# Side-chain substitutions in an antibody Fv against a DUF4258 protein

The target is a DUF4258 domain-containing protein from Gammaproteobacteria.

Target sequence (residues carry no prefix): MRPDCSSVIFSGHAVTRMFERSITKEEVMKAVALGEVIRFYPDDRPHPSYLMLWKGQGRVLHVVLARDEGTGACYIITVYQPSLEIWDSDYRNRRK

Starting Fv (heavy chain H: and light chain L:, each numbered sequentially): VH: QVQLVQSGAEVKKPGSSVKVSCKASGYDFIYDLHHWVRQAPGQGLEWIGVIDPYRDKTAYNQKFKGRATITADKSTSTAYMELSSLRSEDTAVYYCARTEDWYDLGVDNELVWGQGTLVTVSS VL: QIQLTQSPSSLSASVGDRVTITCSASSSVDFLYWYQQKPGKAPKAWIYKTSKLASGVPSRFSGSGSGTDYTLTISSLQPEDFATYYCQQNDGYTLTFGGGTKVEIK

Here is the predicted structure of the unmutated complex.
Amino acid sequence: MRPDCSSVIFSGHAVTRMFERSITKEEVMKAVALGEVIRFYPDDRPHPSYLMLWKGQGRVLHVVLARDEGTGACYIITVYQPSLEIWDSDYRNRRK
Amino acid sequence: QVQLVQSGAEVKKPGSSVKVSCKASGYDFIYDLHHWVRQAPGQGLEWIGVIDPYRDKTAYNQKFKGRATITADKSTSTAYMELSSLRSEDTAVYYCARTEDWYDLGVDNELVWGQGTLVTVSS
Amino acid sequence: QIQLTQSPSSLSASVGDRVTITCSASSSVDFLYWYQQKPGKAPKAWIYKTSKLASGVPSRFSGSGSGTDYTLTISSLQPEDFATYYCQQNDGYTLTFGGGTKVEIK
């Protein structure tokens, strides 16, 4: 269920968050290409969406993207560094 | 600056419907959640439901099942709440309120409120 | 659905008093939010993520808690603090509000 992104498009919302959080396009592209799908939302519209986890270069990222199944385009919705206040030590599950 | 501006006060008869609008500005409307909350005179805050314009999803408080309809017009950055089969108990101030996407846990998810719309249901 | 119970429902206090409002959740929540509402006005964000003060909120306000038990404290009540305070949490798309605590100046 890994997204096969033929292209990656950044929403204005995502660009704003990347600027605020000092997250580079290169890091997001790595997360899309190499990250793990930790949540899949097949019924999301307009396109199914994915929560990606990527650990690398001393950082941990969560990336939310939607994939157009007709064209293969992936739209980056938002990106952040997950906090251990909210997530378990593996960054895959929220703390109980 | 984030702003939510609601339509004006309405007086309705029992059994009719009301549609309240909430025009957003100062943020990217489609990526945020738009809630509706009401407050009857002298009473607390009661959640009605929400729309996620990007995902085209809605969710409702079960109390309003079949009576509330929440919609959005992406081209005008406007959310709507329609409440049908009105009763005198529906007399309240109706608020729209916005949060950022709940999937984005890097932001604080406090509500930004509209000014409120008084809906009076009387015979 | 998570229920939030605020206590007390109302209180009267004098200027300078220490005031504490509680909010109890029926099950554990991640973050609790507080809103101040004055008569005839929309609620305002007051405390977010349990303990962080919203912009412009005086430092006499504080929030604390975890799990199911949360508090809002006013260390020295002022005349402008006369309002109703609501706790709130969200669970995915769903919002839950407490019943409110009305603070009156004696």
């Amino acid at each position: 269920m890994r997204p096969d992104c033929s292209s990656v498009i950044f929403s204005g919302h995502a660009v704003t968050r990347m600027f605020e959080r000092s997250i580079t396009k290169e890091e997001v592209m790595k997360a899309v290409a190499l990250g793990e799908v930790i949540r899949f939302y097949p019924d999301d519209r307009p396109h199914p969406s994915y929560l990606m986890l990527w650990k690398g270069q001393g950082r941990v990222l969560h990336v939310v993207l939607a994939r157009d199944e007709g064209t293969g385009a992936c739209y980056i919705i938002t990106v952040y560094q997950p906090s251990l206040e909210i997530w378990d030590s593996d960054y895959r599950n929220r703390r109980k | 600056q984030v702003q939510l501006v609601q339509s004006g006060a309405e007086v309705k008869k029992p059994g009719s419907s009301v549609k309240v609008s909430c025009k957003a500005s100062g943020y990217d409307f489609i990526y945020d959640l738009h809630h509706w909350v009401r407050q009857a005179p002298g009473q607390g805050l009661e959640w009605i439901g929400v729309i996620d314009p990007y995902r085209d999803k809605t969710a409702y408080n079960q109390k309003f099942k079949g009576r509330a309809t929440i919609t959005a017009d992406k081209s005008t950055s406007t959310a709507y709440m329609e409440l049908s089969s009105l009763r005198s108990e529906d007399t309240a101030v109706y608020y729209c309120a916005r949060t950022e996407d709940w999937y984005d846990l890097g932001v604080d998810n406090e509500l930004v409120w509209g000014q409120g719309t008084l809906v009076t249901v009387s015979s | 659905q998570i229920q939030l119970t605020q206590s007390p429902s109302s209180l009267s206090a004098s200027v300078g008093d220490r005031v504490t409002i509680t909010c109890s959740a029926s099950s554990s929540v991640d973050f609790l939010y507080w809103y101040q509402q004055k008569p005839g006005k929309a609620p305002k964000a007051w405390i977010y993520k349990t303990s962080k003060l919203a912009s412009g909120v005086p430092s006499r306000f504080s929030g604390s808690g975890s799990g199911t038990d949360y508090t809002l404290t006013i260390s020295s009540l002022q005349p402008e603090d006369f309002a109703t305070y609501y706790c709130q949490q969200n669970d995915g798309y769903t919002l839950t509000f407490g019943g409110g605590t009305k603070v009156e100046i004696k």

Every structure here is predicted, and every statement about binding rests on a computed assessment of the interface rather than a measurement.

## 1. H:Tyr54 and H:Asp56

Changing H:tyrosine 54 to aspartate and H:aspartate 56 to glutamate lowers predicted affinity. In the starting design, H:Tyr54 rests against the target's Pro46 and Ile77, while H:Asp56 only grazes Arg45. The variant cannot be placed reliably on the target, so its contacts are unknown, but a carboxylate probably suits that nonpolar patch poorly. The starting design remains the parent sequence, the best so far, on which the next variant is built.

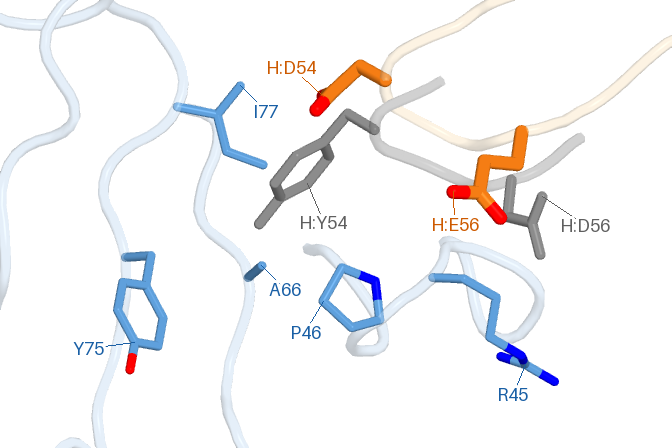
Aspartate at H:54 and glutamate at H:56 near Arg45, Pro46 and Ile77, with old side chains gray, new ones orange and target residues blue. Dashes in these pictures mark polar contacts in a single prediction; the text counts only contacts that most of the models share.

## 2. H:Asp32 and H:Tyr103

With H:aspartate 32 to tyrosine and H:tyrosine 103 to arginine, predicted affinity is higher. Where the aspartate hardly reaches His13, H:Tyr32 lies against it and hydrogen-bonds to Arg17. H:Arg103 gives up a backbone hydrogen bond to Tyr80 but keeps the packing against Tyr41 and Val64 and adds a salt bridge to Asp44. Arginine can do both jobs because its charge sits at the end of a hydrocarbon stem.

A close approach between the like charges of H:Arg98 and Arg17 also disappears. Either substitution could be responsible for the gain, and both enter the parent sequence.

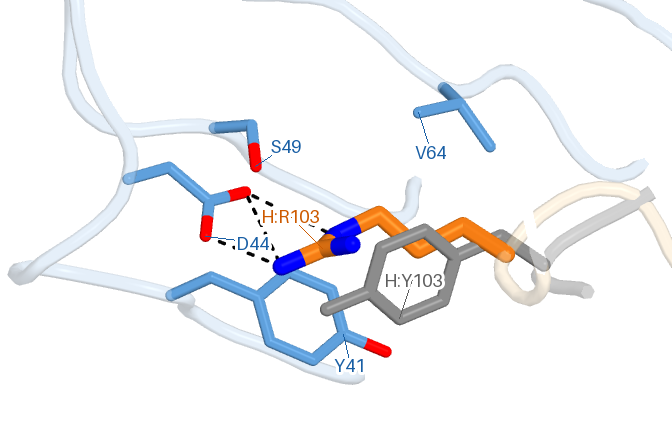
Tyrosine to arginine at H:103, beside Tyr41, Asp44 and Val64.

## 3. H:Trp102 and H:Val107

Substituting H:tryptophan 102 to phenylalanine and H:valine 107 to threonine raises predicted affinity. The tryptophan leans on Tyr41 in the parent sequence, whereas H:Phe102 has no consistent partner. Valine and threonine at H:107 both merely brush Arg21, and H:Arg55 stops packing against Asp44. These contacts do not explain the improvement. Both substitutions are kept.

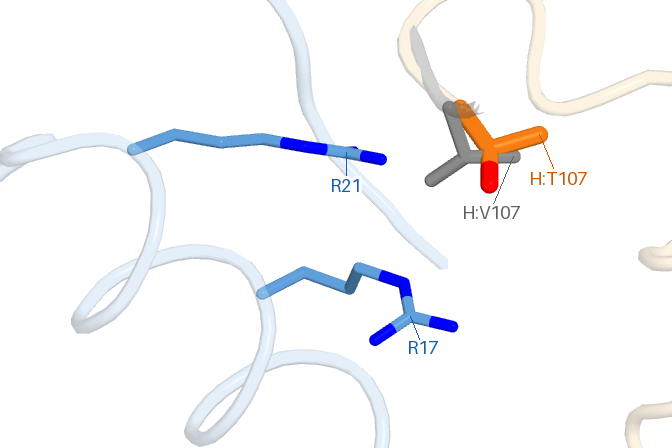
Valine to threonine at H:107, near Arg17 and Arg21.

## 4. H:Tyr54 and H:Asp104

The variant with H:tyrosine 54 to arginine and H:aspartate 104 to serine has much lower predicted affinity. H:Asp104 forms salt bridges with Arg17 and Arg21 and sits against Thr78, to which it also hydrogen-bonds. Neutral serine cannot balance those arginines, and the ring covering Pro46 and Ile77 is removed as well. Either loss could matter, though modelling gives no dependable complex to inspect. The parent sequence stands.

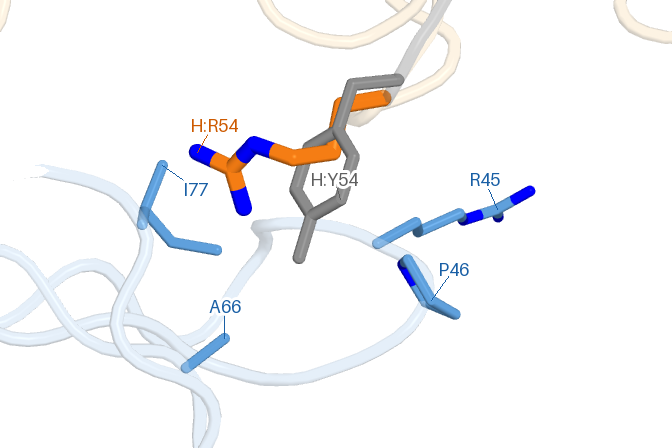
Tyrosine to arginine at H:54, with Arg45, Pro46 and Ile77.

## 5. H:Phe102 and L:Asp30

Together, H:phenylalanine 102 to proline and L:aspartate 30 to threonine give much higher predicted affinity. L:Thr30 trades a salt bridge with Arg94 for a hydrogen bond and gains packing against Ile86, which suggests that its hydroxyl and methyl groups suit this mixed surface.

Like the phenylalanine, H:Pro102 makes no lasting contact with the target. It may help by stiffening the third heavy-chain loop, but its share cannot be separated. Both substitutions carry forward, although H:Glu100 loses a hydrogen bond to His13.

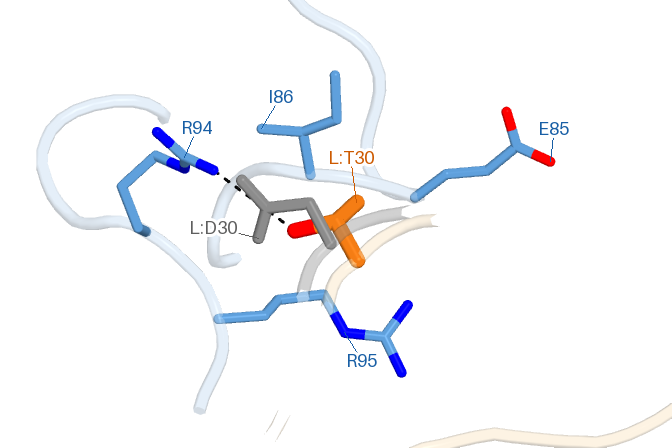
Aspartate to threonine at L:30, beside Ile86 and Arg94.

## 6. H:Tyr32 and H:Tyr54

After H:tyrosine 32 to tryptophan and H:tyrosine 54 to tryptophan, predicted affinity is lower. H:Trp54 covers the same Pro46 and Ile77 as before. H:Trp32 lies against His13 and Arg17, but its hydrogen bond goes to the histidine instead of the arginine, and H:Asp104 loses its salt bridge to Arg17. The larger ring may disturb the polar network there. Neither substitution is kept.

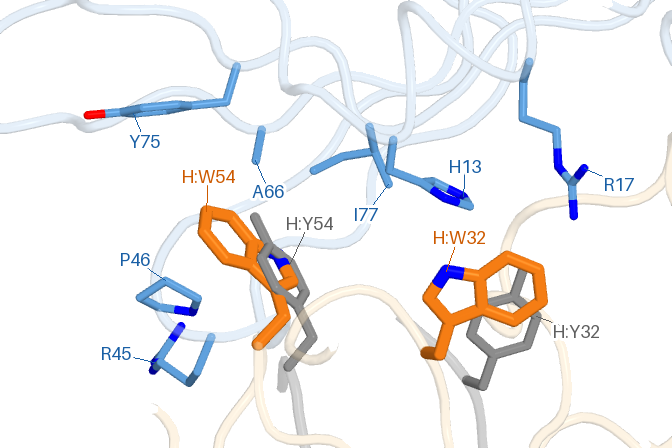
Tryptophans replacing H:Tyr32 and H:Tyr54, with His13, Arg17, Pro46 and Ile77.

## 7. L:Ser28 and L:Leu32

Pairing L:serine 28 to glutamine with L:leucine 32 to methionine yields higher predicted affinity. The serine only skims Lys96, while the longer glutamine hydrogen-bonds to the backbone of Arg95. That bond is a plausible source of the gain. Neither residue at L:32 engages the target consistently, although an indirect effect is possible. Both substitutions join the parent sequence.

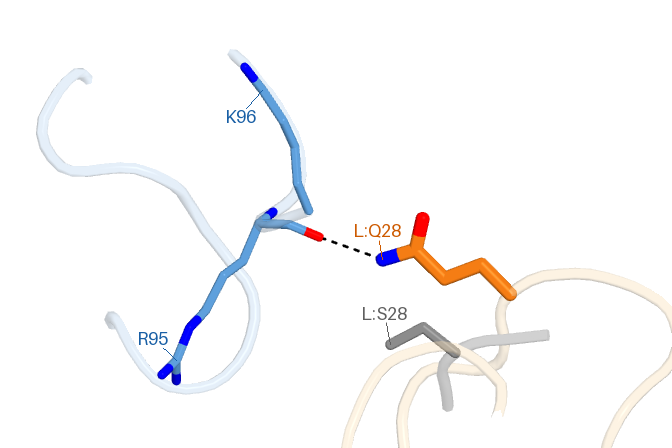
Serine to glutamine at L:28, near Arg95 and Lys96.

## 8. H:Arg55 and H:Arg103

Changing H:arginine 55 to glutamine and H:arginine 103 to asparagine makes predicted affinity much lower. Both arginines pair with Asp44, and their neutral replacements cannot form those salt bridges. H:Gln55 still touches Asp44, while the shorter H:Asn103 retains Val64 but loses Tyr41. Positive charge facing Asp44 appears valuable, and the parent sequence keeps its arginines.

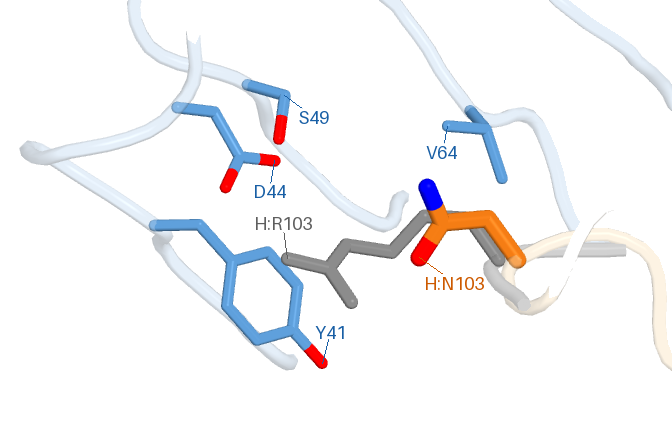
Arginine to asparagine at H:103, among Tyr41, Asp44 and Val64.

## 9. H:Tyr32 and L:Gln28

With H:tyrosine 32 to leucine and L:glutamine 28 to tryptophan, predicted affinity falls. H:Leu32 still meets His13 but has no hydroxyl to offer Arg17, and the salt bridge from H:Asp104 to Arg17 also goes. L:Trp28 spreads across Arg94, Arg95 and Lys96 without glutamine's backbone hydrogen bond. The added packing apparently fails to repay the lost polar contacts, and the variant is set aside.

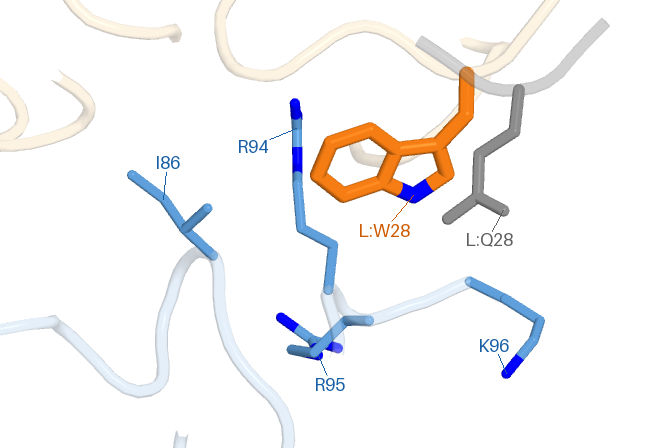
Glutamine to tryptophan at L:28, alongside Arg94, Arg95 and Lys96.

## 10. H:Tyr31 and H:Asp104

Combining H:tyrosine 31 to leucine with H:aspartate 104 to glutamate gives far lower predicted affinity. In the parent sequence, which is retained, H:Tyr31 rests on His13 and H:Asp104 links Arg17, Arg21 and Thr78. The variant's placement is too uncertain to read contacts from. Glutamate preserves the charge but may be too long for this site, and losing the aromatic ring could matter just as much.

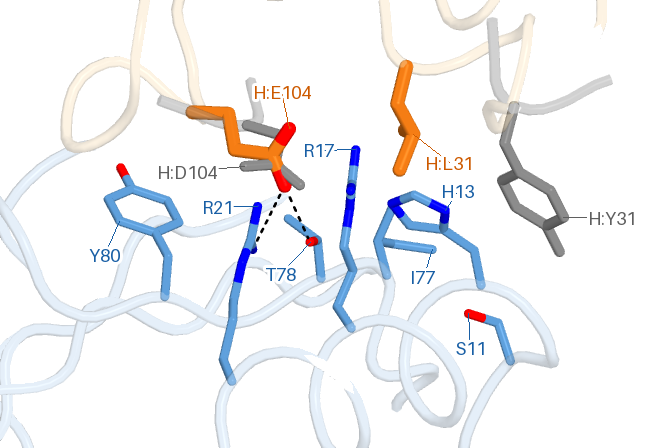
Leucine at H:31 and glutamate at H:104, with His13, Arg17, Arg21 and Thr78.

## 11. H:Leu105 and L:Thr30

The substitutions H:leucine 105 to tyrosine and L:threonine 30 to isoleucine lower predicted affinity. H:Tyr105 keeps leucine's contacts with Tyr80, Ile86 and Trp87 and adds packing and a hydrogen bond to Arg94. L:Ile30 stays against Ile86 but cannot hydrogen-bond to Arg94 as threonine does, and L:Gln28 releases the Arg95 backbone. The light chain's losses may outweigh the heavy chain's gains. The parent sequence is unchanged.

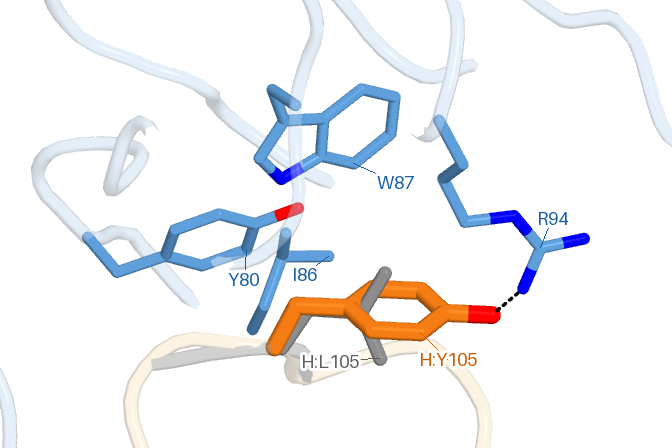
Leucine to tyrosine at H:105, among Tyr80, Ile86, Trp87 and Arg94.

## 12. H:Tyr54 and H:Leu105

For H:tyrosine 54 to tryptophan with H:leucine 105 to isoleucine, predicted affinity is much lower. H:Trp54 reaches Ala66 as well as Pro46 and Ile77. H:Ile105 touches Trp87 and Arg94 but leaves Tyr80 and Ile86, and neighboring H:Gly106 loses its backbone hydrogen bond to Arg21. Isoleucine branches closer to the backbone than leucine and may fit this hydrophobic patch less well, though the tryptophan could contribute. Neither is adopted.

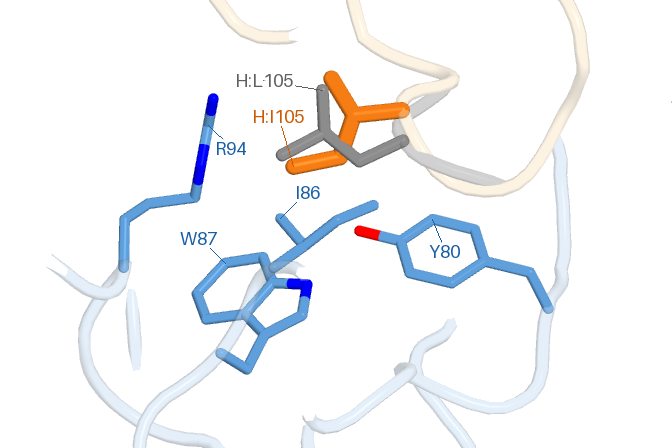
Leucine to isoleucine at H:105, with Tyr80, Ile86, Trp87 and Arg94.

## 13. H:Arg103 and H:Gly106

Introducing H:arginine 103 to methionine and H:glycine 106 to glutamine sharply lowers predicted affinity. Methionine preserves the packing against Tyr41 and Val64 but has no charge for Asp44. H:Gln106 finds Tyr80, Pro82 and Ser83, at the expense of glycine's backbone hydrogen bond to Arg21. H:Asp104 also loses its salt bridge to Arg17, and H:Leu105 leaves Tyr80, suggesting that the loop has shifted. The variant is dropped.

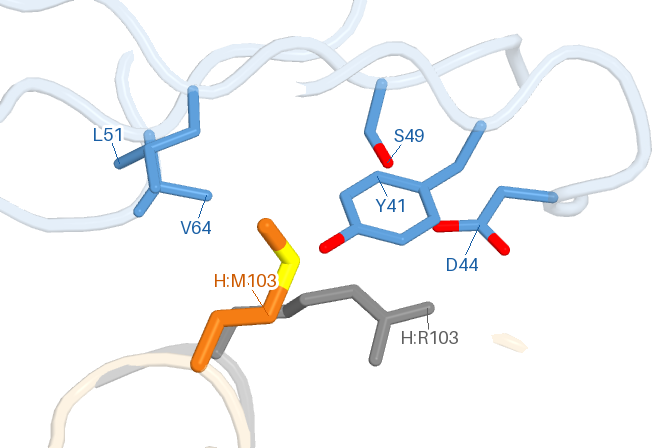
Arginine to methionine at H:103, near Tyr41, Asp44 and Val64.

## 14. H:Arg55 and H:Leu105

A variant carrying H:arginine 55 to aspartate and H:leucine 105 to tyrosine has far lower predicted affinity. Whereas the arginine pairs with Asp44 and lies along Arg45, H:Asp55 holds no stable contact, plausibly because Asp44 repels it. H:Tyr105 meets Tyr80 and Trp87 but here misses Ile86, and the hydrogen bonds from H:Gly106 and L:Gln28 disappear. Neither substitution carries forward.

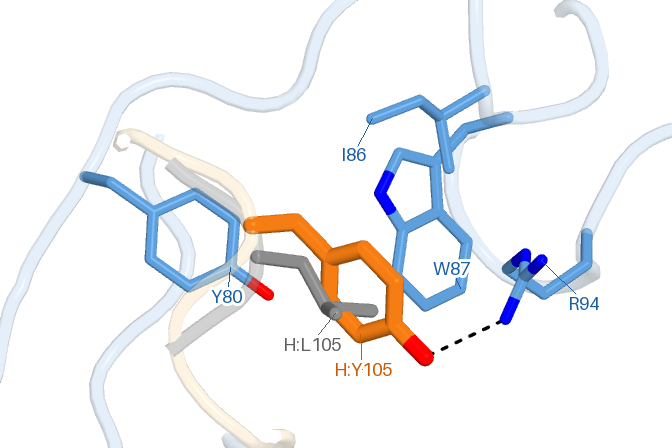
Tyrosine replacing H:Leu105, beside Tyr80, Ile86 and Trp87.

## 15. H:Leu105 and H:Gly106

With H:leucine 105 to glutamate and H:glycine 106 to aspartate, predicted affinity is lower. Both positions keep their contacts and add salt bridges, H:Glu105 to Arg94 and H:Asp106 to Arg21. However, L:Gln28 loses its hydrogen bond to Arg95, L:Thr30 its packing against Ile86, and L:Lys49 its salt bridge to Glu85. These losses, and the cost of stripping water from a carboxylate in a hydrophobic patch, may exceed the gains. The parent sequence stays.

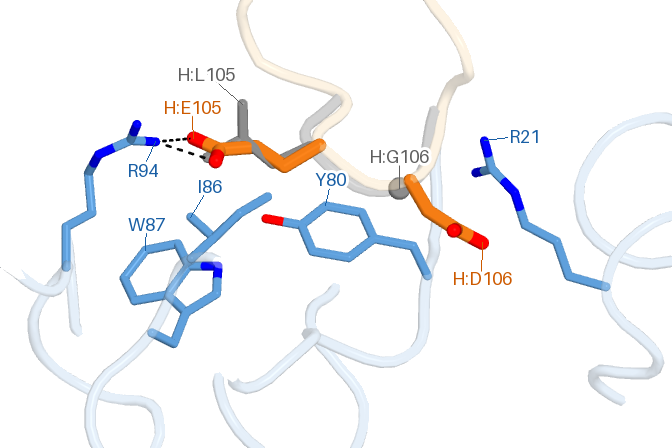
Glutamate at H:105 and aspartate at H:106, with Arg21, Tyr80, Trp87 and Arg94.

## 16. H:Tyr54 and L:Lys49

Changing H:tyrosine 54 to alanine and L:lysine 49 to arginine leaves predicted affinity much lower. L:Arg49 maintains the salt bridge with Glu85, but H:Ala54 scarcely reaches Arg45 and Pro46 and no longer covers Ile77. The missing ring is the likelier cause, although L:Gln28 and L:Thr30 also lose their respective contacts with Arg95 and Ile86. Both substitutions are discarded.

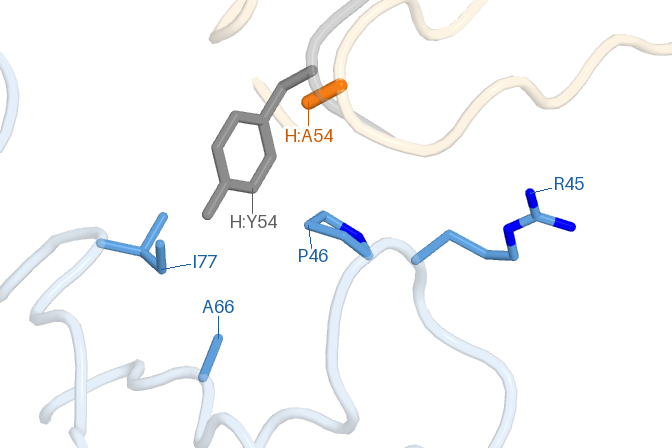
Tyrosine to alanine at H:54, near Arg45, Pro46 and Ile77.

## 17. H:Asp28 and H:Tyr31

Following H:aspartate 28 to asparagine and H:tyrosine 31 to valine, predicted affinity is far lower. H:Asp28 makes only glancing contact with His13, whereas H:Tyr31 sits against it. No trustworthy arrangement emerges for the variant, as also happens with leucine at H:31 in variant 10. This hints that the ring matters, though neither variant isolates it. The parent sequence is retained.

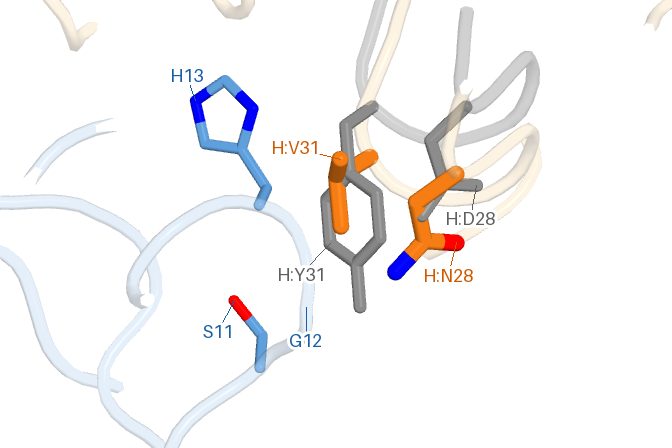
Asparagine at H:28 and valine at H:31, beside Ser11, Gly12 and His13.

## The resulting design

The best design overall is variant 7, whose predicted affinity is much higher than that of the start and whose interface is modelled with confidence. It differs from the start by H:Tyr32, H:Pro102, H:Arg103, H:Thr107, L:Gln28, L:Thr30 and L:Met32.

Final sequence: VH: QVQLVQSGAEVKKPGSSVKVSCKASGYDFIYYLHHWVRQAPGQGLEWIGVIDPYRDKTAYNQKFKGRATITADKSTSTAYMELSSLRSEDTAVYYCARTEDPRDLGTDNELVWGQGTLVTVSS VL: QIQLTQSPSSLSASVGDRVTITCSASSQVTFMYWYQQKPGKAPKAWIYKTSKLASGVPSRFSGSGSGTDYTLTISSLQPEDFATYYCQQNDGYTLTFGGGTKVEIK

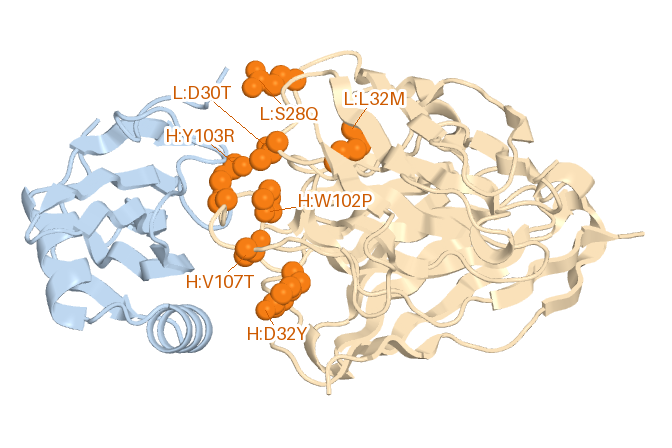
The whole final complex, with the target pale blue, the binder pale orange and side chains that differ from the start as orange spheres.

## What this target wants from a binder

Because the substitutions come in pairs, preferences at single positions are inferences. The predictions favor well-placed complementary charges: a short acid at H:104 for Arg17, Arg21 and Thr78, and arginines at H:55 and H:103 for Asp44, with the latter also covering Tyr41 and Val64. Further salt bridges join H:Glu100 to Arg17, H:Asp56 to Arg45 and L:Lys49 to Glu85.

For packing, they favor tyrosines at H:31 and H:32 around His13, tyrosine at H:54 over Pro46 and Ile77, and leucine at H:105 against Tyr80, Ile86 and Trp87. The third heavy-chain loop fares best with proline at H:102 and glycine at H:106. On the light chain, neutral hydrogen-bonding residues are favored, with glutamine at L:28 for the Arg95 backbone and threonine at L:30 for Ile86 and Arg94.

The predictions argue against removing or reversing the positive charge facing Asp44, neutralizing or lengthening H:Asp104, and replacing H:Leu105 or the interface tyrosines, even with similar residues. Extra bulk or a new salt bridge tends to bring lower predicted affinity when existing contacts are lost along the way.